Engineer: The target is ribosome silencing factor from Acinetobacter: MQAITKKQLLELVNAEVDKLIEDDETLVISDVKQEGHIFVFYADDLLNNPERIILAQEIIEKVEPLFRGKYILID

The starting binder is an antibody Fv: VH: QVQLVQSGAEVKKPGASVKVSCKVSGYSLSRFLPHWVRQAPGKGLEWMGGFGIDDGEPIYAQKFQGRVTMTEDTSTDTAYMELSSLRSEDTAVYYCATELSNPYIESDLNPWGRGTLVTVSS VL: QSALTQPPSASGSPGQSVTISCTGTSSDVGVLKGVSWYQQHPGKAPKLMIYEDFRRVSGVPDRFSGSKSGNTASLTVSGLQAEDEADYYCSSKADDSGARVFGTGTKVTVL

This is the structural model for those sequences.
Amino acid sequence: MQAITKKQLLELVNAEVDKLIEDDETLVISDVKQEGHIFVFYADDLLNNPERIILAQEIIEKVEPLFRGKYILID
Amino acid sequence: QVQLVQSGAEVKKPGASVKVSCKVSGYSLSRFLPHWVRQAPGKGLEWMGGFGIDDGEPIYAQKFQGRVTMTEDTSTDTAYMELSSLRSEDTAVYYCATELSNPYIESDLNPWGRGTLVTVSS
Amino acid sequence: QSALTQPPSASGSPGQSVTISCTGTSSDVGVLKGVSWYQQHPGKAPKLMIYEDFRRVSGVPDRFSGSKSGNTASLTVSGLQAEDEADYYCSSKADDSGARVFGTGTKVTVL
Repeated sequence: MQAITKKQLLELVNAEVDKLIEDDETLVISDVKQEGHIFVFYADDLLNNPERIILAQEIIEKVEPLFRGKYILID
Repeated sequence: QVQLVQSGAEVKKPGASVKVSCKVSGYSLSRFLPHWVRQAPGKGLEWMGGFGIDDGEPIYAQKFQGRVTMTEDTSTDTAYMELSSLRSEDTAVYYCATELSNPYIESDLNPWGRGTLVTVSS
Repeated sequence: QSALTQPPSASGSPGQSVTISCTGTSSDVGVLKGVSWYQQHPGKAPKLMIYEDFRRVSGVPDRFSGSKSGNTASLTVSGLQAEDEADYYCSSKADDSGARVFGTGTKVTVL
């Protein structure tokens, strides 16, 4: 496993998110924590925005597996 | 816009049961984990139980174990809470509230229903 | 089931700050985890203001801030306004099961 900072990981995660969302969609992952071998994410303007909730759930289920077990957060 | 629409107020006698419904309006119940929280008049919030990420049986607060049943009907996007052997102390507003049903995104209880008043009196 | 301990009341004048504590016990509640703060105006459902210790829900003014140190969480409301007069409840996730424990509640009065 490779050591990584939150800033570095979020840049990689948001790059993958950007590949998956449509041009008229907006989703930005703003923070992350590591729980064991998986990552748990936070997105701005999520909990009060139903369309963003649905988008986030669909996208993150595709994105998180790309990173789990490959990195260790150092900060 | 999403709303949690709860069933109307109920008046019950001691020993009866009540079943409160909570319909997710706007999108599928499968994207959420329902919880039930009650509030007696002039009192604080009390967690009764809810569904966790694991898709298993609901988890109930120990105080209600044996008297409460929480179920879901995904075909109608409606969650239910049934409380049996009612006592006067069970007089309260019963709220449903949801968190996200996704292990990779953090959330907490949002939104909340408007509450259902259950009055237990002889 | 135990509740998290909060002061029963707090008050301040407009523009001042109030801080509400939320304390767990290790025997009944365990360590505070994933602390949330809810605002409740009379006759209304609770509204999630803060979750995961310090994260404001979108649309919540930045004068609401949360923190946690040891087994005590705090909500600070700075620049107190009349509409901040409400009841405030903390909650903790008791463990990984999804169970919650609520605080006893704090009535905030704006003088």

How does it sit?

Analyst: Structures and outcomes here are computed by comparing modelled interfaces, not measured. Numbering is sequential along each chain; residues marked HC (heavy chain) or LC (light chain) are the binder's, and the rest are the target's.

CDR-H3 lies between a target strand and helix, with HC Tyr104 and HC Glu106 making backbone hydrogen bonds to Phe41. CDR-H1 rests on the helix around Ile54. CDR-L2 meets Asp31, Lys33 and Tyr42 on the strands, and both chains surround Leu47 in a loop.

Engineer: With HC Tyr27 to Asp, is the complex more or less stable?

Analyst: Less stable, as predicted. This CDR-H1 tyrosine packs against Pro50 and Ile54, while aspartate reaches only Ile54. A short, charged side chain probably covers that nonpolar patch poorly.

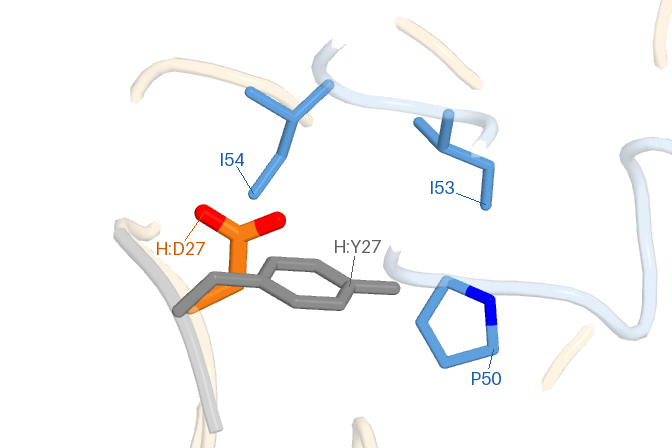
HC Tyr27 to Asp beside Pro50, Ile53 and Ile54, with the old side chain gray, the new one orange and target residues blue. Dashes in these pictures mark polar contacts in a single prediction; the description keeps to bonds found in a majority of the models.

Engineer: Is HC Arg31 to Lys a gain or a loss for binding?

Analyst: A predicted gain, and it becomes the current lead. The contacts don't explain why: arginine packs on Ile54, hydrogen bonds to Gln57 and forms a salt bridge with Glu58, whereas lysine only grazes Ile54 and Gln57.

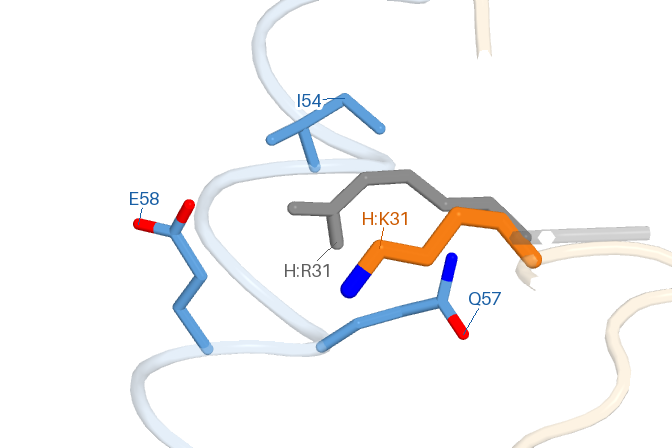
HC Arg31 to Lys near Ile54, Gln57 and Glu58.

Engineer: Would LC Tyr51 to Ile hold the target more firmly?

Analyst: No, far less firmly in the prediction. This framework tyrosine lies against Leu47. Isoleucine keeps that contact and adds Tyr42, but hydrogen bonds from LC Glu52 to Tyr42 and HC Asn102 to Glu61 disappear, as does HC Glu106's packing on Lys33. The ring may help position neighboring loops.

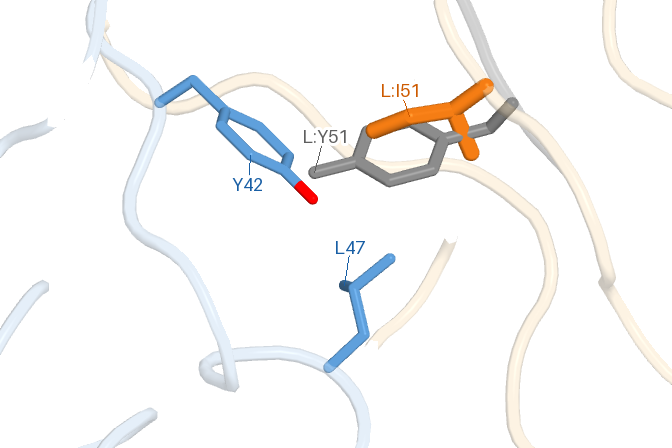
LC Tyr51 to Ile beside Tyr42 and Leu47.

Engineer: What do LC Val57 to Ala and LC Ser58 to Arg together do to stability?

Analyst: The modelled complex is much less stable. Alanine nearly loses valine's contact with Leu47. Arginine forms a salt bridge with Asp45 but gives up serine's hydrogen bonds to Asp45 and Asn48. Either change in CDR-L2 could be responsible.

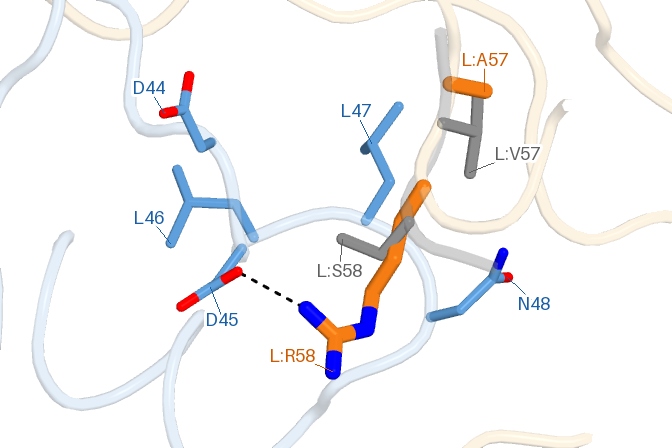
LC Val57 to Ala and LC Ser58 to Arg along the target loop from Asp44 to Asn48.

Engineer: Gain or loss for HC Glu106 to Arg with LC Val57 to Pro?

Analyst: A predicted loss. Glutamate pairs with Lys33 but sits near the like-charged Glu35; arginine pairs with Glu35 and leaves Lys33. Proline still packs on Leu47, though it constrains the backbone. Their effects can't be separated.

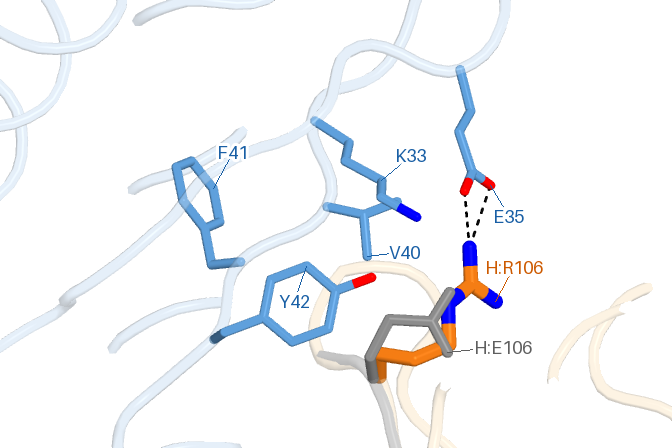
HC Glu106 to Arg among Lys33, Glu35, Val40 and Tyr42.

Engineer: Does HC Pro103 to Leu give a firmer hold?

Analyst: No, a weaker one is expected. Proline brushes Val40, and leucine merely brushes Ile38 too, while HC Tyr27 gains a hydrogen bond to the Glu51 backbone. Proline's rigidity may help shape CDR-H3.

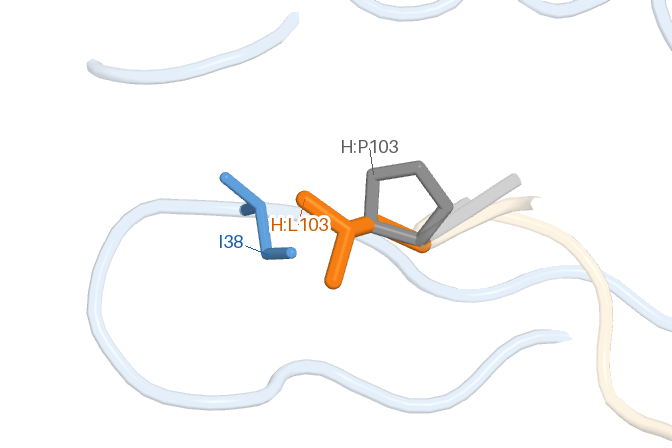
HC Pro103 to Leu near Ile38.

Engineer: Is the complex more stable with HC Ile105 to Leu and HC Glu106 to Lys?

Analyst: It is predicted to be less stable. Leucine keeps Ala56 and Gln57 but exchanges Ile60 for Phe41. Lysine switches the salt bridge from Lys33 to Glu35, and LC Arg55 gains one with Asp44. The altered helix packing or the charge reversal might outweigh those pairings.

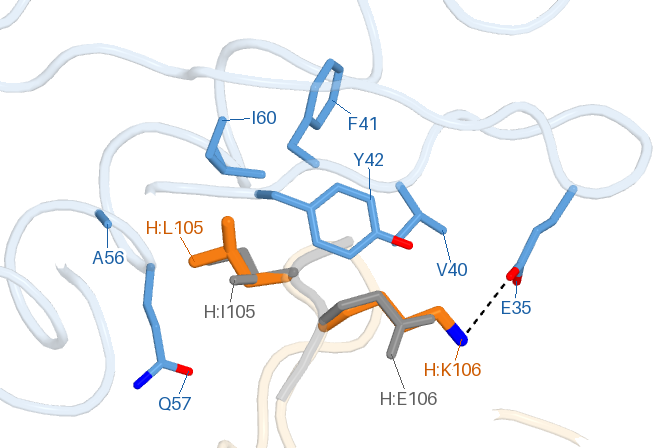
HC Ile105 to Leu and HC Glu106 to Lys near Glu35, Phe41, Ala56 and Ile60.

Engineer: How about LC Arg55 to Tyr, gain or loss?

Analyst: A computed loss. Both side chains pack on Asp31 and Tyr42, but the salt bridge to Asp31 becomes a hydrogen bond. The bulky, neutral ring may suit this spot less well, though the contacts don't settle it.

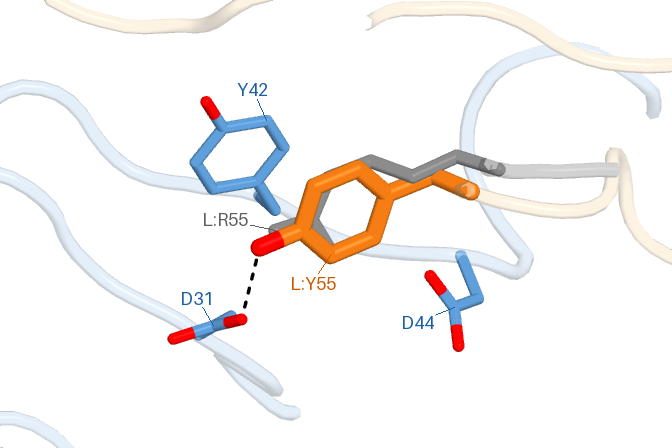
LC Arg55 to Tyr beside Asp31, Tyr42 and Asp44.

Engineer: Would HC Tyr27 to Asn with HC Ser101 to Arg tighten the hold?

Analyst: No, the predicted hold is far weaker. Asparagine loses Pro50, as aspartate did, and arginine, like serine, hardly reaches Gln57. New packing of HC Lys31 on Gln57 and LC Tyr51 on Tyr42 evidently doesn't compensate.

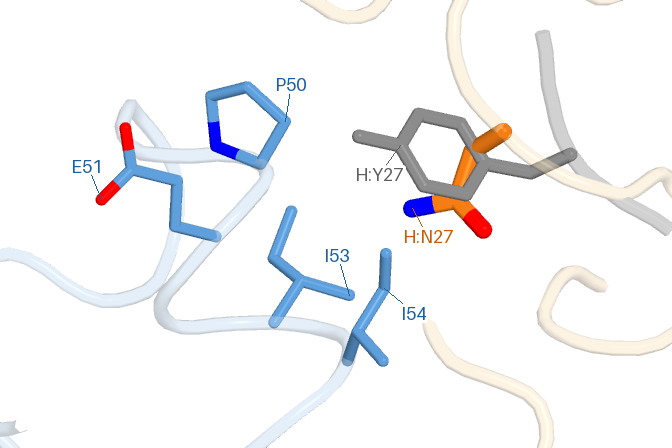
HC Tyr27 to Asn near Pro50, Glu51, Ile53 and Ile54.

Engineer: Where does stability go with HC Tyr104 to Arg and HC Glu106 to Lys?

Analyst: Sharply down, in the model. Tyrosine packs on Ile38, Ile60 and Glu64 and hydrogen bonds to Arg68. Arginine bridges to Glu64 but loses Ile38 and puts positive charge beside Arg68, a plausible penalty. Lysine again trades Lys33 for Glu35, so it may share the cost.

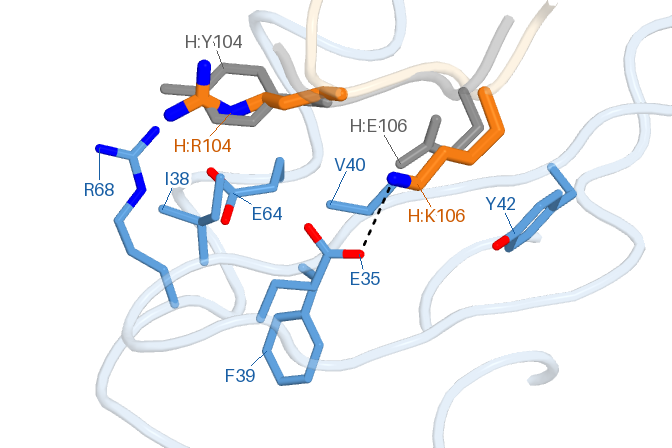
HC Tyr104 to Arg and HC Glu106 to Lys near Glu35, Ile38, Glu64 and Arg68.

Engineer: Are HC Glu106 to Ala and HC Asn110 to Leu a gain or a loss?

Analyst: A predicted gain, and both join the current lead. Alanine keeps the Phe41 backbone bond and Tyr42 packing, shedding Val40, the Lys33 salt bridge and the repulsion from Glu35. Leucine replaces hydrogen bonds to Asn48 and the Leu47 backbone with packing on Leu47. Relieved repulsion or nonpolar burial could explain it, despite HC Asn102 losing Glu61 and HC Tyr104 losing Ile60.

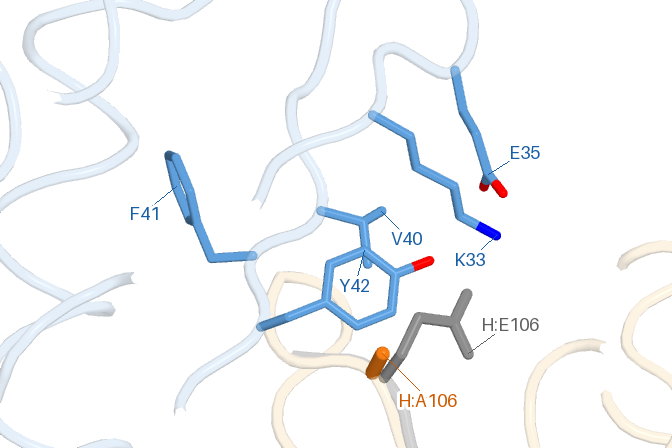
HC Glu106 to Ala near Lys33, Glu35, Phe41 and Tyr42.

Engineer: Do HC Tyr27 to Arg and LC Ser58 to Ala hold on more firmly?

Analyst: No, much less firmly by prediction. Arginine gains a salt bridge with Glu51 but leaves Pro50. Alanine keeps the backbone bond to Asn48 but has no hydroxyl for Asp45. Both losses may contribute.

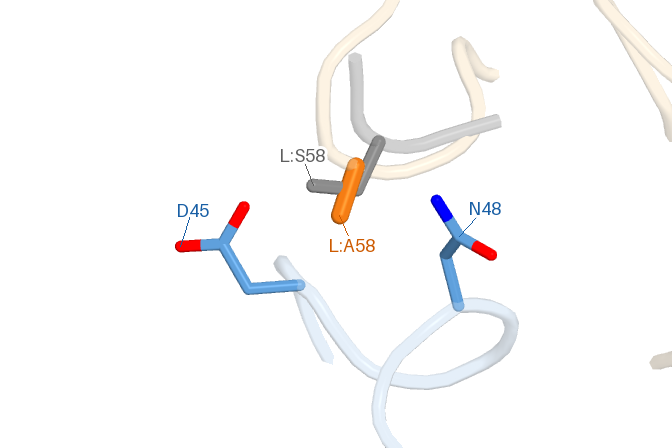
LC Ser58 to Ala beside Asp45 and Asn48.

Engineer: More or less stable with HC Ser101 to Asp?

Analyst: Less stable, as modelled. Both residues only skim Gln57, so contacts offer no explanation. An unpaired charge may be unwelcome at this point in CDR-H3.

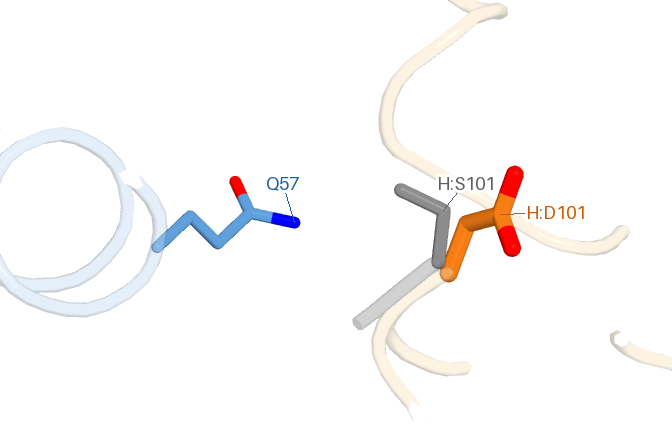
HC Ser101 to Asp near Gln57.

Engineer: Does binding gain from HC Lys31 to Arg with HC Ala106 to Arg?

Analyst: It suffers a large predicted loss. HC Arg31 regains its bonds to Gln57 and Glu58, but this reverses a favorable mutation. HC Arg106 pairs with Glu35 yet loses the Phe41 backbone bond, and LC Arg55 ends up near the like-charged Lys33. These costs seem to outweigh the restored contacts, including those with Ile60 and Glu61.

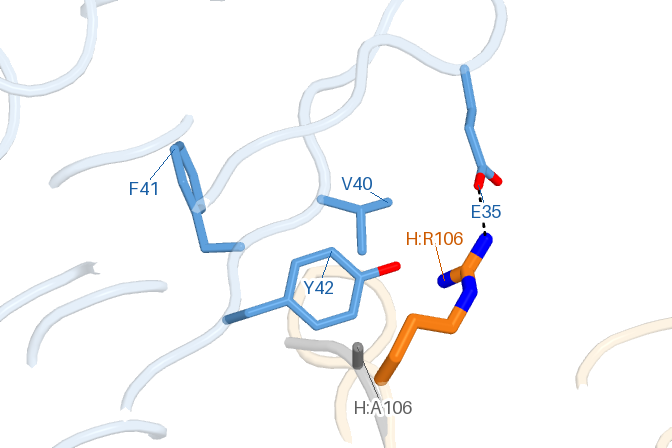
HC Ala106 to Arg near Glu35, Val40, Phe41 and Tyr42.

Engineer: Is the grip firmer with LC Ser58 to His?

Analyst: No, it is predicted to loosen. Histidine keeps both of serine's hydrogen bonds, and it and HC Leu110 add packing on Asn48, but HC Val2 leaves Pro50. Perhaps the larger side chain shifts how the binder sits.

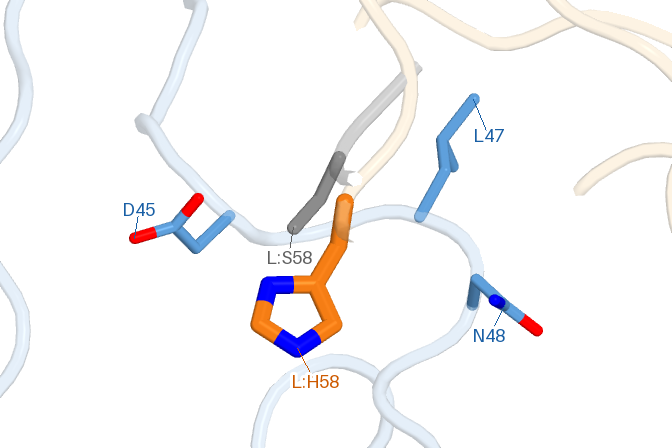
LC Ser58 to His beside Asp45, Leu47 and Asn48.

Engineer: How stable is the complex with HC Tyr27 to Lys and HC Tyr104 to Leu?

Analyst: About equally stable in the prediction, so the current lead stays. Lysine loses Pro50, while HC Gln1 and HC Val2 gain backbone bonds to Glu51. Leucine keeps Phe41 and Glu64 and trades Ile38 and Arg68 for Gln57, Ile60 and Glu61. LC Ser58 loses its Asp45 bond. Gains and losses may cancel.

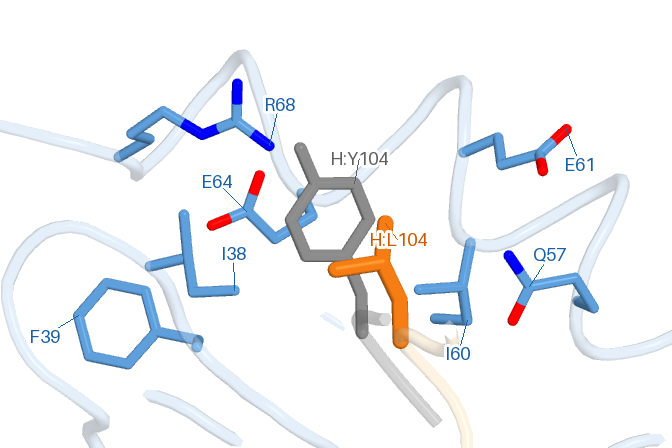
HC Tyr104 to Leu among Ile38, Gln57, Ile60, Glu61, Glu64 and Arg68.

Engineer: Gain or loss for HC Ala106 to Val with HC Asp108 to Val?

Analyst: A large computed loss, which the contacts don't explain. HC Val106 keeps alanine's contacts, HC Val108 packs on Leu47 where aspartate hardly reached, and HC Tyr104 regains Ile60. Branched side chains might strain the loop.

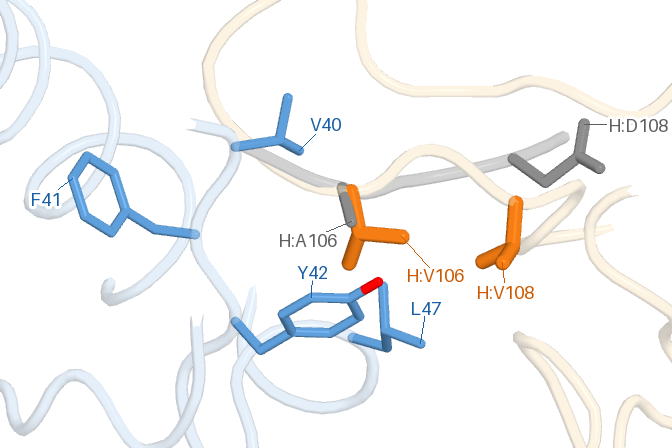
HC Ala106 to Val and HC Asp108 to Val near Phe41, Tyr42 and Leu47.

Engineer: Would HC Ser101 to Ala with LC Arg55 to His hold more firmly?

Analyst: Yes, more firmly as predicted, and both enter the current lead. Alanine still only grazes Gln57. Histidine keeps Tyr42 and swaps the Asp31 salt bridge for a hydrogen bond, while HC Asn102 regains Glu61. Tyrosine made that swap too and fared worse, so histidine's smaller ring or the alanine may make the difference.

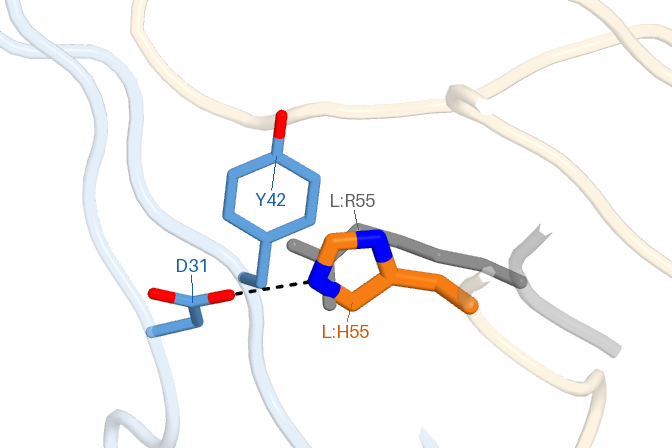
LC Arg55 to His beside Asp31 and Tyr42.

Engineer: Which design is best overall?

Analyst: That one, with a confidently modelled interface and far better predicted binding than the start. It carries HC Arg31 to Lys, HC Ser101 to Ala, HC Glu106 to Ala, HC Asn110 to Leu and LC Arg55 to His: VH: QVQLVQSGAEVKKPGASVKVSCKVSGYSLSKFLPHWVRQAPGKGLEWMGGFGIDDGEPIYAQKFQGRVTMTEDTSTDTAYMELSSLRSEDTAVYYCATELANPYIASDLLPWGRGTLVTVSS VL: QSALTQPPSASGSPGQSVTISCTGTSSDVGVLKGVSWYQQHPGKAPKLMIYEDFHRVSGVPDRFSGSKSGNTASLTVSGLQAEDEADYYCSSKADDSGARVFGTGTKVTVL

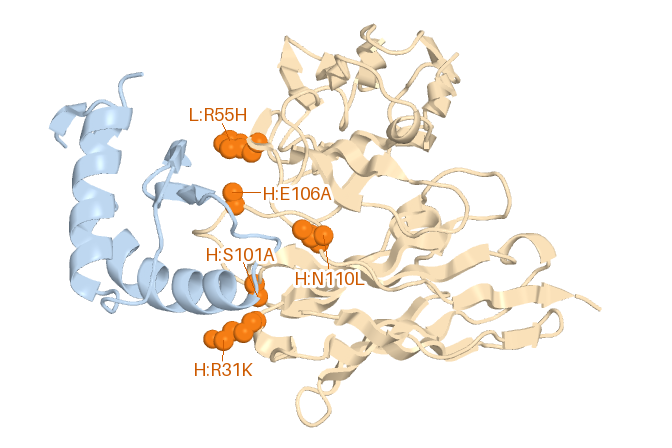
The final complex, with the target pale blue, the binder pale orange and side chains that differ from the start as orange spheres.

Engineer: What does this target want from a binder?

Analyst: The predictions favor backbone pairing with Phe41 through HC Tyr104 and a small HC Ala106, with HC Pro103 retained. They favor nonpolar cover for Leu47 from HC Leu100, HC Leu110 and LC Tyr51. Along the helix, HC Ile105 packs on Ala56 and Ile60, HC Tyr27 now rests on Ile53 and Ile54, and lysine is preferred to arginine at HC position 31. Polar partners suit the rim: LC Glu52 for Lys33 and Tyr42, LC His55 for Asp31, and a small LC Ser58 for Asp45.

They disfavor aspartate at HC position 27, charge at HC position 101 and positive charge at HC positions 104 and 106, although much of that evidence comes from paired mutations. Above all, avoid chasing salt bridges: every variant that adds one is predicted to bind worse.